Biochemist: The target is a type II toxin-antitoxin system RelE/ParE family toxin from Pseudomonadota.

Target sequence: MPHQVKFTPRAERHLRDLQHYIAAEAGPQTAGRYIERVIDYCLRLETFPLRGTQRDDLRAGLRVLGFERRVAIAFSVEDAVVVVHGIFYGGQDFERLWRDKS

Starting nanobody, numbered sequentially: QVQLAESGGGLVQAGGSLRLSCAASGRTSNLYSQGWFRQAPGKERDFVAGIRLSDGSTYYADSVKGRFTITRDNYKNTLYLQMDSLKPEDTAVYYCKGILIDSSTRTFSTVWGQGTLVTVSS

Predicted complex (target, then binder):
């Protein structure tokens, strides 16, 4: 029964980077709320984990889900755990950023 | 494990004030952020206000800005919501929420209190 969502070190770094980016663009109040909404959205995968587009071409078992047309969430369902591998902000080439491994 | 317990709800006339409290207990060092949400009859649970624990930054829904103030006593592990200039539209069950992160397992999770009812009469 999946009821935990894990973030890889890469995904956690992506969250911090996104928060800093939004804080610079729209202020820390807007950034804080946005990051919480992204985390909440990821946590809903506990209930409906088989969402998004399958991208086995990038990684076996990978799924990619969009948030507000601006964020791509890359995740997999591994032994009843949802693993978030990366969070990529819109306006960027997701496939290039995924393969860059940063 | 973290548990959240809300208090301070009640009946108040429009224009009045209330202060809600949310006491956190257990492994409170795992708290990443806390916030208040509310659910009016027949509506979905809506965001009211939040606070990030690392730097104390606060954020509010547009409908409550200037009227509500979120604060946290880190010593007591208690979150507060000061609600001033209350309107009938503020009538709802108010829920305290925590976002948790376990750094050893890198697991995020959410914890909710059981809610406290606020009724604002005209």
């Amino acid at each position: 029964m999946p009821h935990q969502v894990k973030f890889t070190p890469r995904a956690e770094r992506h969250l911090r980077d996104l928060q800093h980016y939004i804080a610079a663009e729209a202020g820390p109040q807007t950034a804080g709320r946005y990051i919480e909404r992204v985390i909440d959205y990821c946590l809903r995968l506990e209930t409906f984990p088989l969402r998004g587009t399958q991208r086995d071409d990038l990684r076996a078992g990978l799924r990619v889900l969009g948030f507000e047309r601006r964020v791509a969430i890359a995740f997999s369902v591994e032994d009843a755990v949802v693993v978030v591998h990366g969070i990529f902000y819109g306006g960027q080439d997701f496939e290039r950023l995924w393969r860059d491994k940063s | 494990q973290v548990q959240l317990a809300e208090s301070g709800g009640g009946l108040v006339q429009a224009g009045g004030s209330l202060r809600l409290s949310c006491a956190a207990s257990g492994r409170t060092s795992n708290l990443y952020s806390q916030g208040w949400f509310r659910q009016a009859p027949g509506k979905e649970r809506d965001f009211v206000a939040g606070i990030r624990l690392s730097d104390g930054s606060t954020y509010y829904a547009d409908s409550v800005k200037g009227r509500f103030t979120i604060t946290r006593d880190n010593y007591k592990n208690t979150l507060y919501l000061q609600m001033d200039s209350l309107k009938p539209e503020d009538t709802a069950v108010y829920y305290c929420k925590g976002i948790l992160i376990d750094s050893s397992t890198r697991t995020f999770s959410t914890v909710w209190g059981q809610g406290t009812l606020v009724t604002v009469s005209s």

Structural biologist: All structures and binding effects here are computed, not measured.

Biochemist: What does Y59Q, in the nanobody's CDR2, do?

Structural biologist: It gives a predicted loss against the starting design, our initial template. Neither is placed reliably on the target, so contacts cannot say why.

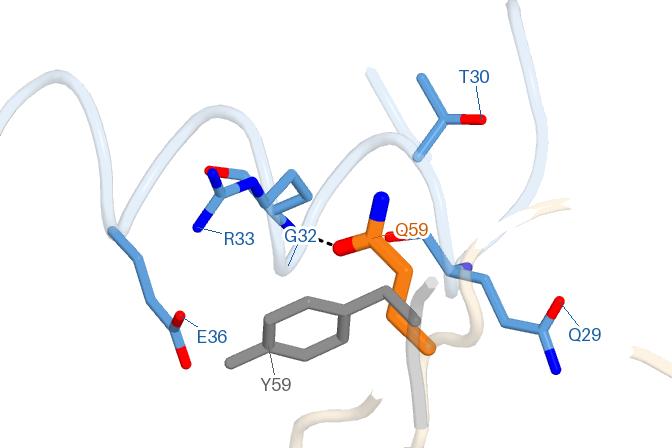
Y59Q near target Q29, G32, R33 and E36, with the old side chain gray, the new one orange and target residues blue. The close-ups each come from a single predicted structure, whose polar contacts are dashed; the text follows the consensus of the predictions, so the two can differ.

Biochemist: And Y59A together with T107E in CDR3?

Structural biologist: The predicted effect is negative. The pair removes a ring and adds a charge, but the binding mode stays uncertain and neither mutation can be singled out.

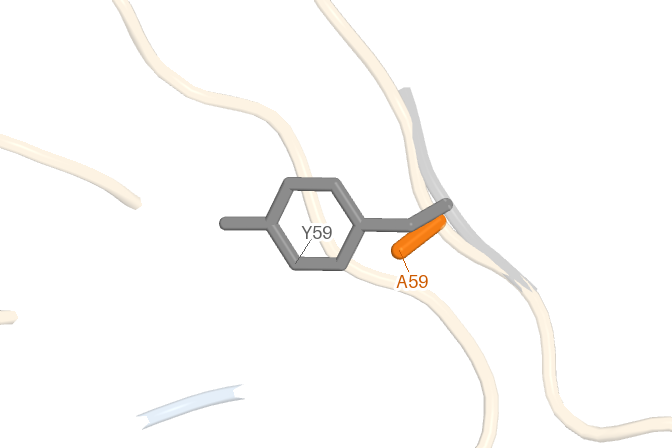
Y59A, with the old binder laid onto the new pose and no target residue close enough to draw.

Biochemist: What about S33F/S109R, in CDR1 and CDR3?

Structural biologist: That is a predicted loss. Two small serines become bulky residues, with no dependable geometry to explain the result.

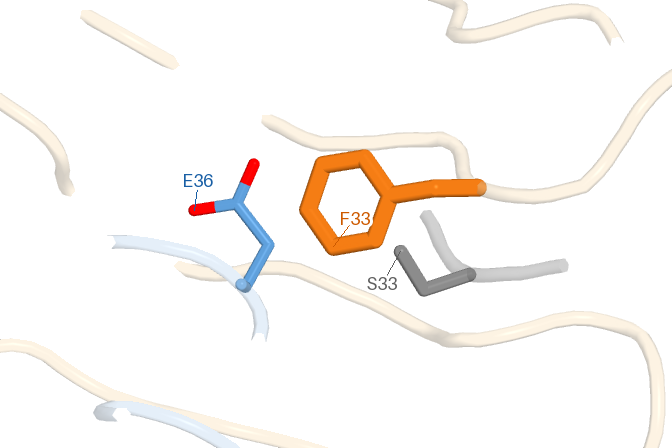
S33F beside target E36.

Biochemist: Does S33Y alone change anything?

Structural biologist: Its predicted effect is negative. Both candidates with a ring here fall behind, though neither yields trustworthy contacts.

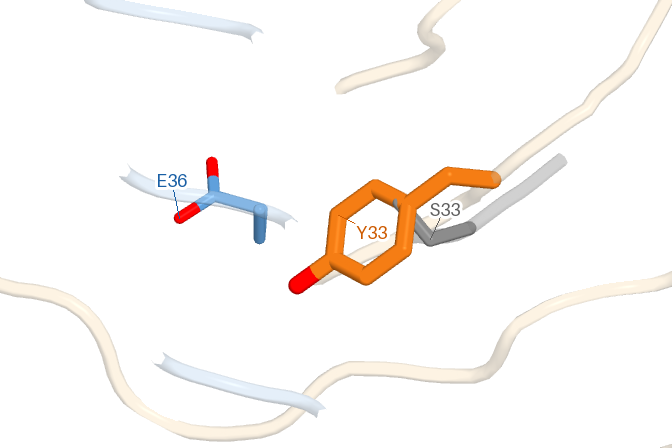
S33Y beside target E36.

Biochemist: How does K97Y, at the base of CDR3, fare?

Structural biologist: It brings a predicted loss. A positive charge disappears, but the pose is too uncertain to name a lost partner.

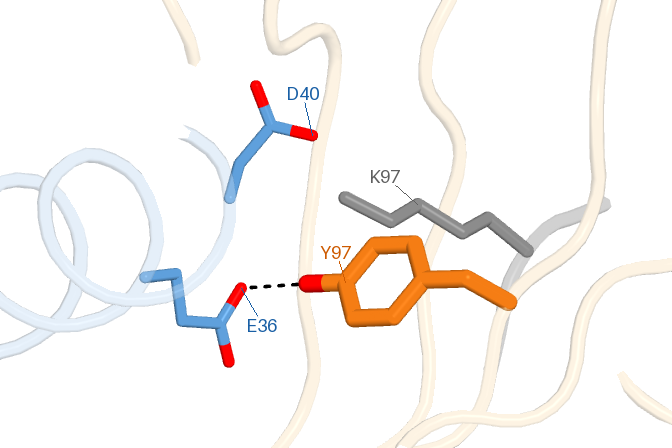
K97Y with target E36 and D40.

Biochemist: And T105N, further along that loop?

Structural biologist: The predicted effect is negative. Swapping one small polar residue for another leaves the docking unresolved and the cause unclear.

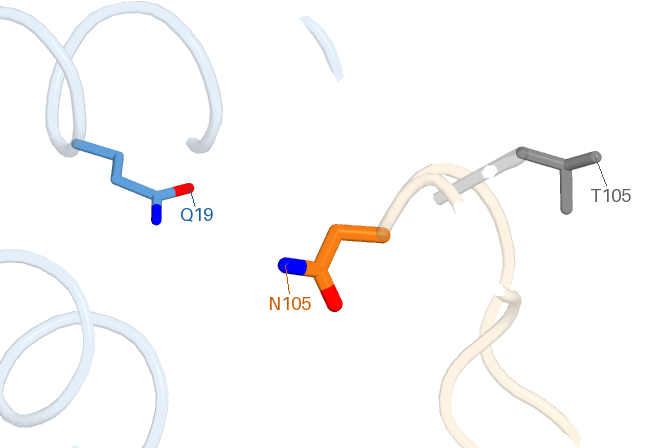
T105N near target Q19, with the old binder laid onto the new pose.

Biochemist: What happens with R106Y/F108E in CDR3?

Structural biologist: A predicted loss, with no reliable contacts to interpret. The starting design remains the template.

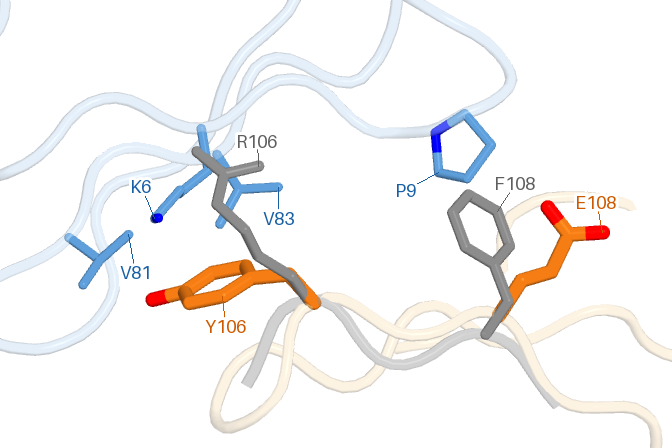
R106Y/F108E near target K6, P9, V81 and V83, with the old binder laid onto the new pose.

Biochemist: What does T107I do?

Structural biologist: It gives a large predicted gain and becomes the template. A well-defined complex emerges, with nanobody I107 resting against target Q4. On either side, nanobody R106 and F108 form backbone hydrogen bonds with target F7 and V5, like one strand pairing with another. Isoleucine keeps threonine's branched, strand-friendly shape but is wholly nonpolar, which may help that pairing settle.

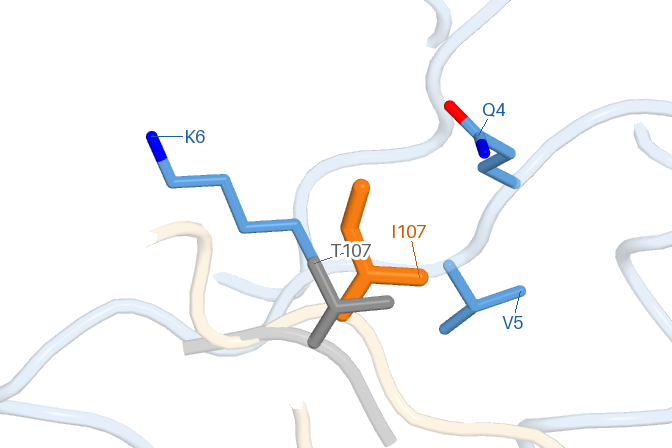
T107I with target Q4, V5 and K6.

Biochemist: On that template, how about D55K/Y59R in CDR2?

Structural biologist: The predicted loss is large. Nanobody D55 grazes target Q19, whereas K55 just brushes H20. Nanobody Y59 lies against target Q29, G32 and R33; R59 keeps those neighbours and adds a salt bridge to E36. A new ion pair evidently guarantees nothing. Losing the flat ring may matter, but the two mutations cannot be separated.

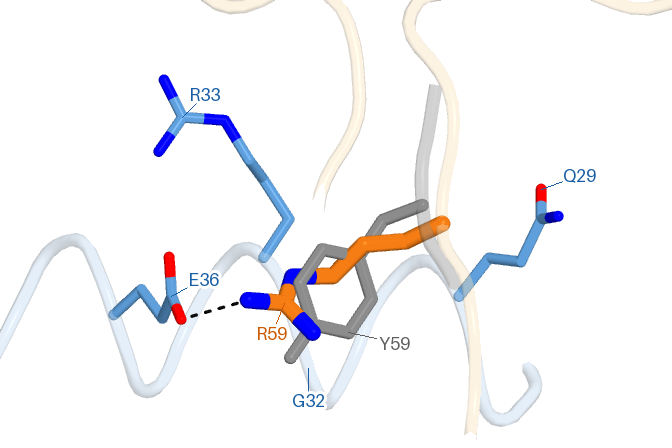
Y59R with target Q29, G32, R33 and E36.

Biochemist: And Y59E by itself?

Structural biologist: Its predicted effect is strongly negative. The tyrosine's contacts with target Q29, G32 and R33 give way to an uncertain pose. Glycine has no side chain, so the helix probably offers a flat patch that a ring covers better than glutamate does.

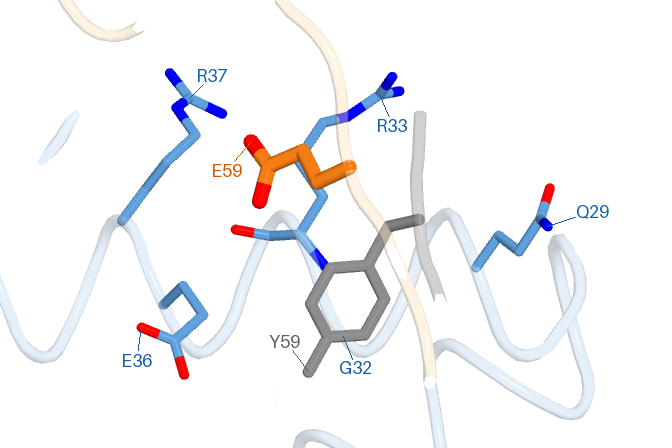
Y59E with target Q29, G32, R33, E36 and R37.

Biochemist: What comes of F108K in CDR3?

Structural biologist: A large predicted loss. Besides its backbone bond to target V5, nanobody F108 nestles against target F7, I39 and L43. With lysine, the complex is no longer reliably defined, plausibly because a charge suits that hydrophobic cluster poorly.

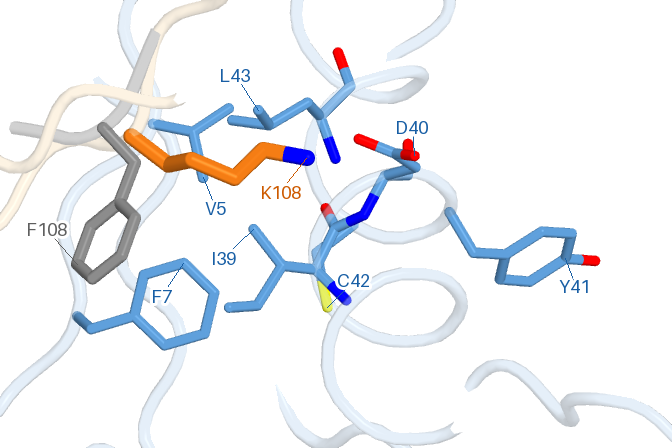
F108K near target V5, F7, I39 and L43, with the variant laid onto the earlier design's pose.

Biochemist: How does R106Y do without a second mutation?

Structural biologist: The predicted effect is strongly negative. The backbone bond to target F7 survives, but the arginine's salt bridge to target E12 is replaced by tyrosine leaning on P9 and E12. Those contacts alone do not settle whether charge or shape is responsible.

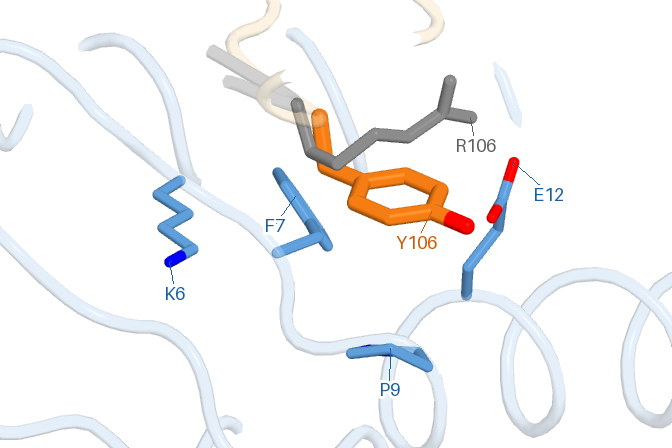
R106Y with target K6, F7, P9 and E12.

Biochemist: And R106L at the same position?

Structural biologist: That is a predicted gain, and it is carried forward. Leucine also gives up the salt bridge and keeps the backbone bond, but it fits against target F7 as well as P9 and E12. Nanobody I107 now reaches target K6 too. So the charge is dispensable, and a compact aliphatic side chain seems to fit where tyrosine's larger, rigid ring does not.

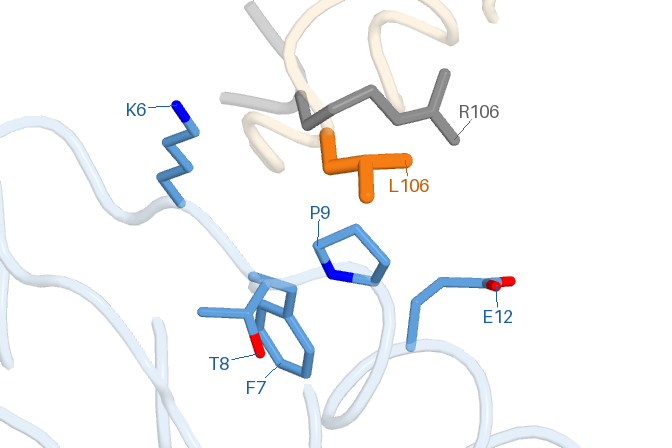
R106L with target K6, F7, T8, P9 and E12.

Biochemist: What about R52M/S57T in CDR2?

Structural biologist: The predicted effect is positive, and both join the template. Nanobody R52 touches and hydrogen-bonds to target Q19, whereas M52 lies against G32 and I35. Nanobody S57 only skims target P28, while T57 meets both P28 and Q29. Better nonpolar coverage of this helix may outweigh the lost hydrogen bond, though neither mutation can claim the credit alone.

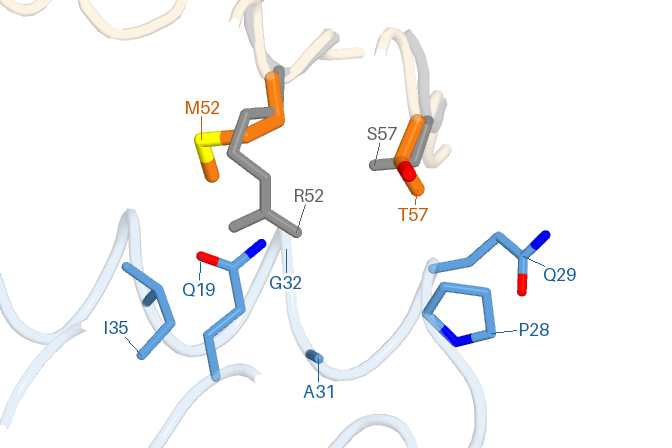
R52M/S57T with target Q19, P28, Q29, G32 and I35.

Biochemist: Does Y32W in CDR1 make a difference?

Structural biologist: It produces a predicted loss. Both rings contact target I39, so the extra bulk finds no new partner, but the contacts do not explain the decline.

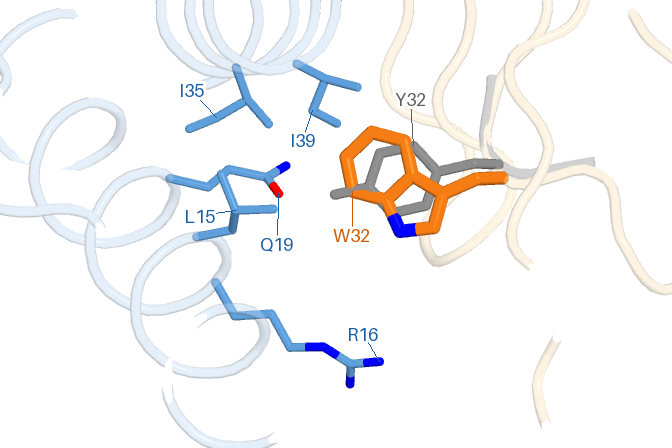
Y32W with target L15, R16, Q19, I35 and I39.

Biochemist: And I107D in CDR3?

Structural biologist: The predicted loss is large. Isoleucine sits against target Q4 and K6, while aspartate leaves the pose uncertain, despite the chance of pairing with that lysine. As with threonine, a polar side chain seems to serve this spot poorly, and aspartate also tends to disfavor strands.

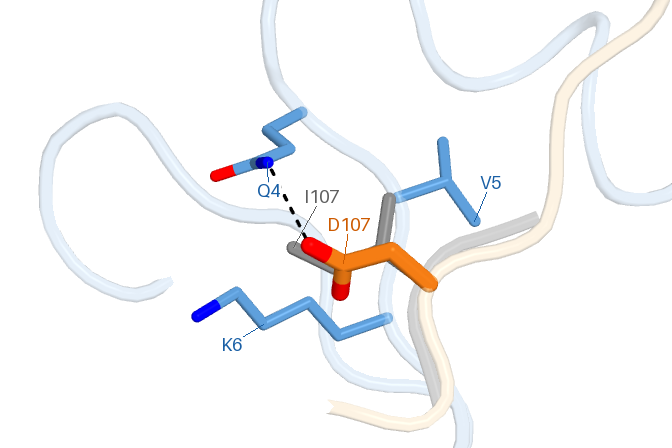
I107D with target Q4, V5 and K6.

Biochemist: What does T57V do in CDR2?

Structural biologist: The predicted effect is neutral, so the template keeps threonine. The similarly shaped valine touches the same target residues, P28 and Q29, suggesting that the hydroxyl contributes little.

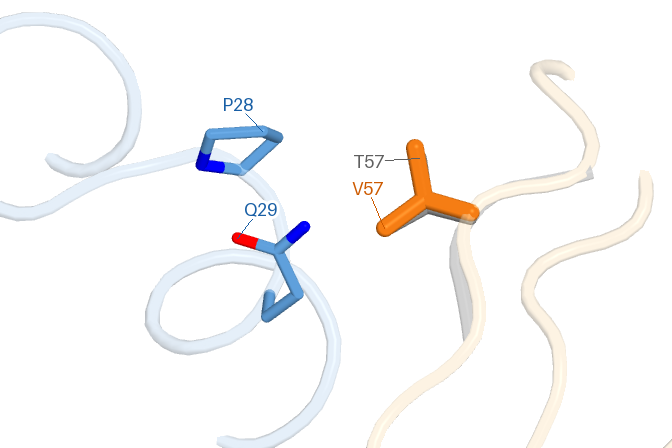
T57V with target P28 and Q29.

Biochemist: Which design comes out best overall?

Structural biologist: The one carrying R52M/S57T/R106L/T107I, with a large predicted gain over the start and a confidently modelled interface.

Its sequence is: QVQLAESGGGLVQAGGSLRLSCAASGRTSNLYSQGWFRQAPGKERDFVAGIMLSDGTTYYADSVKGRFTITRDNYKNTLYLQMDSLKPEDTAVYYCKGILIDSSTLIFSTVWGQGTLVTVSS

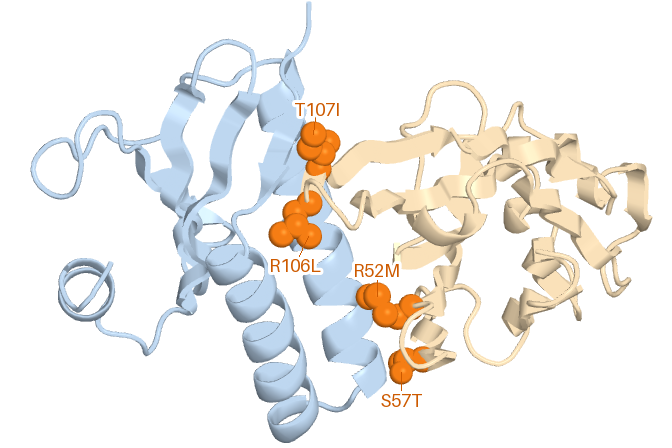
The whole final complex, with the target pale blue, the nanobody pale orange and side chains that differ from the start as orange spheres.

Biochemist: So what does this target want from a binder?

Structural biologist: The predictions favor a CDR3 that pairs its backbone with target V5 and F7 and carries three nonpolar side chains. Those are leucine at nanobody 106 against target F7, P9 and E12, isoleucine at 107 against Q4 and K6, and phenylalanine at 108 against F7 and I39.

They also favor covering the neighbouring helix. That means tyrosine at nanobody 59 over target Q29, G32 and R33, and tyrosine at 32 against target I39. Methionine at 52, on target G32 and I35, is favored in combination with a small branched residue at 57, threonine or valine, on P28 and Q29. Nanobody K97 supplies salt bridges to target E36 and D40. Framework F47 meets target R33 and CDR3's I99 meets E36 and I39, though neither is varied here.

The predictions argue against glutamate at nanobody 59, aspartate at 107, lysine at 108, tyrosine at 106 and tryptophan at 32. At this site, a close nonpolar fit appears to count for more than an extra charge or a bigger ring.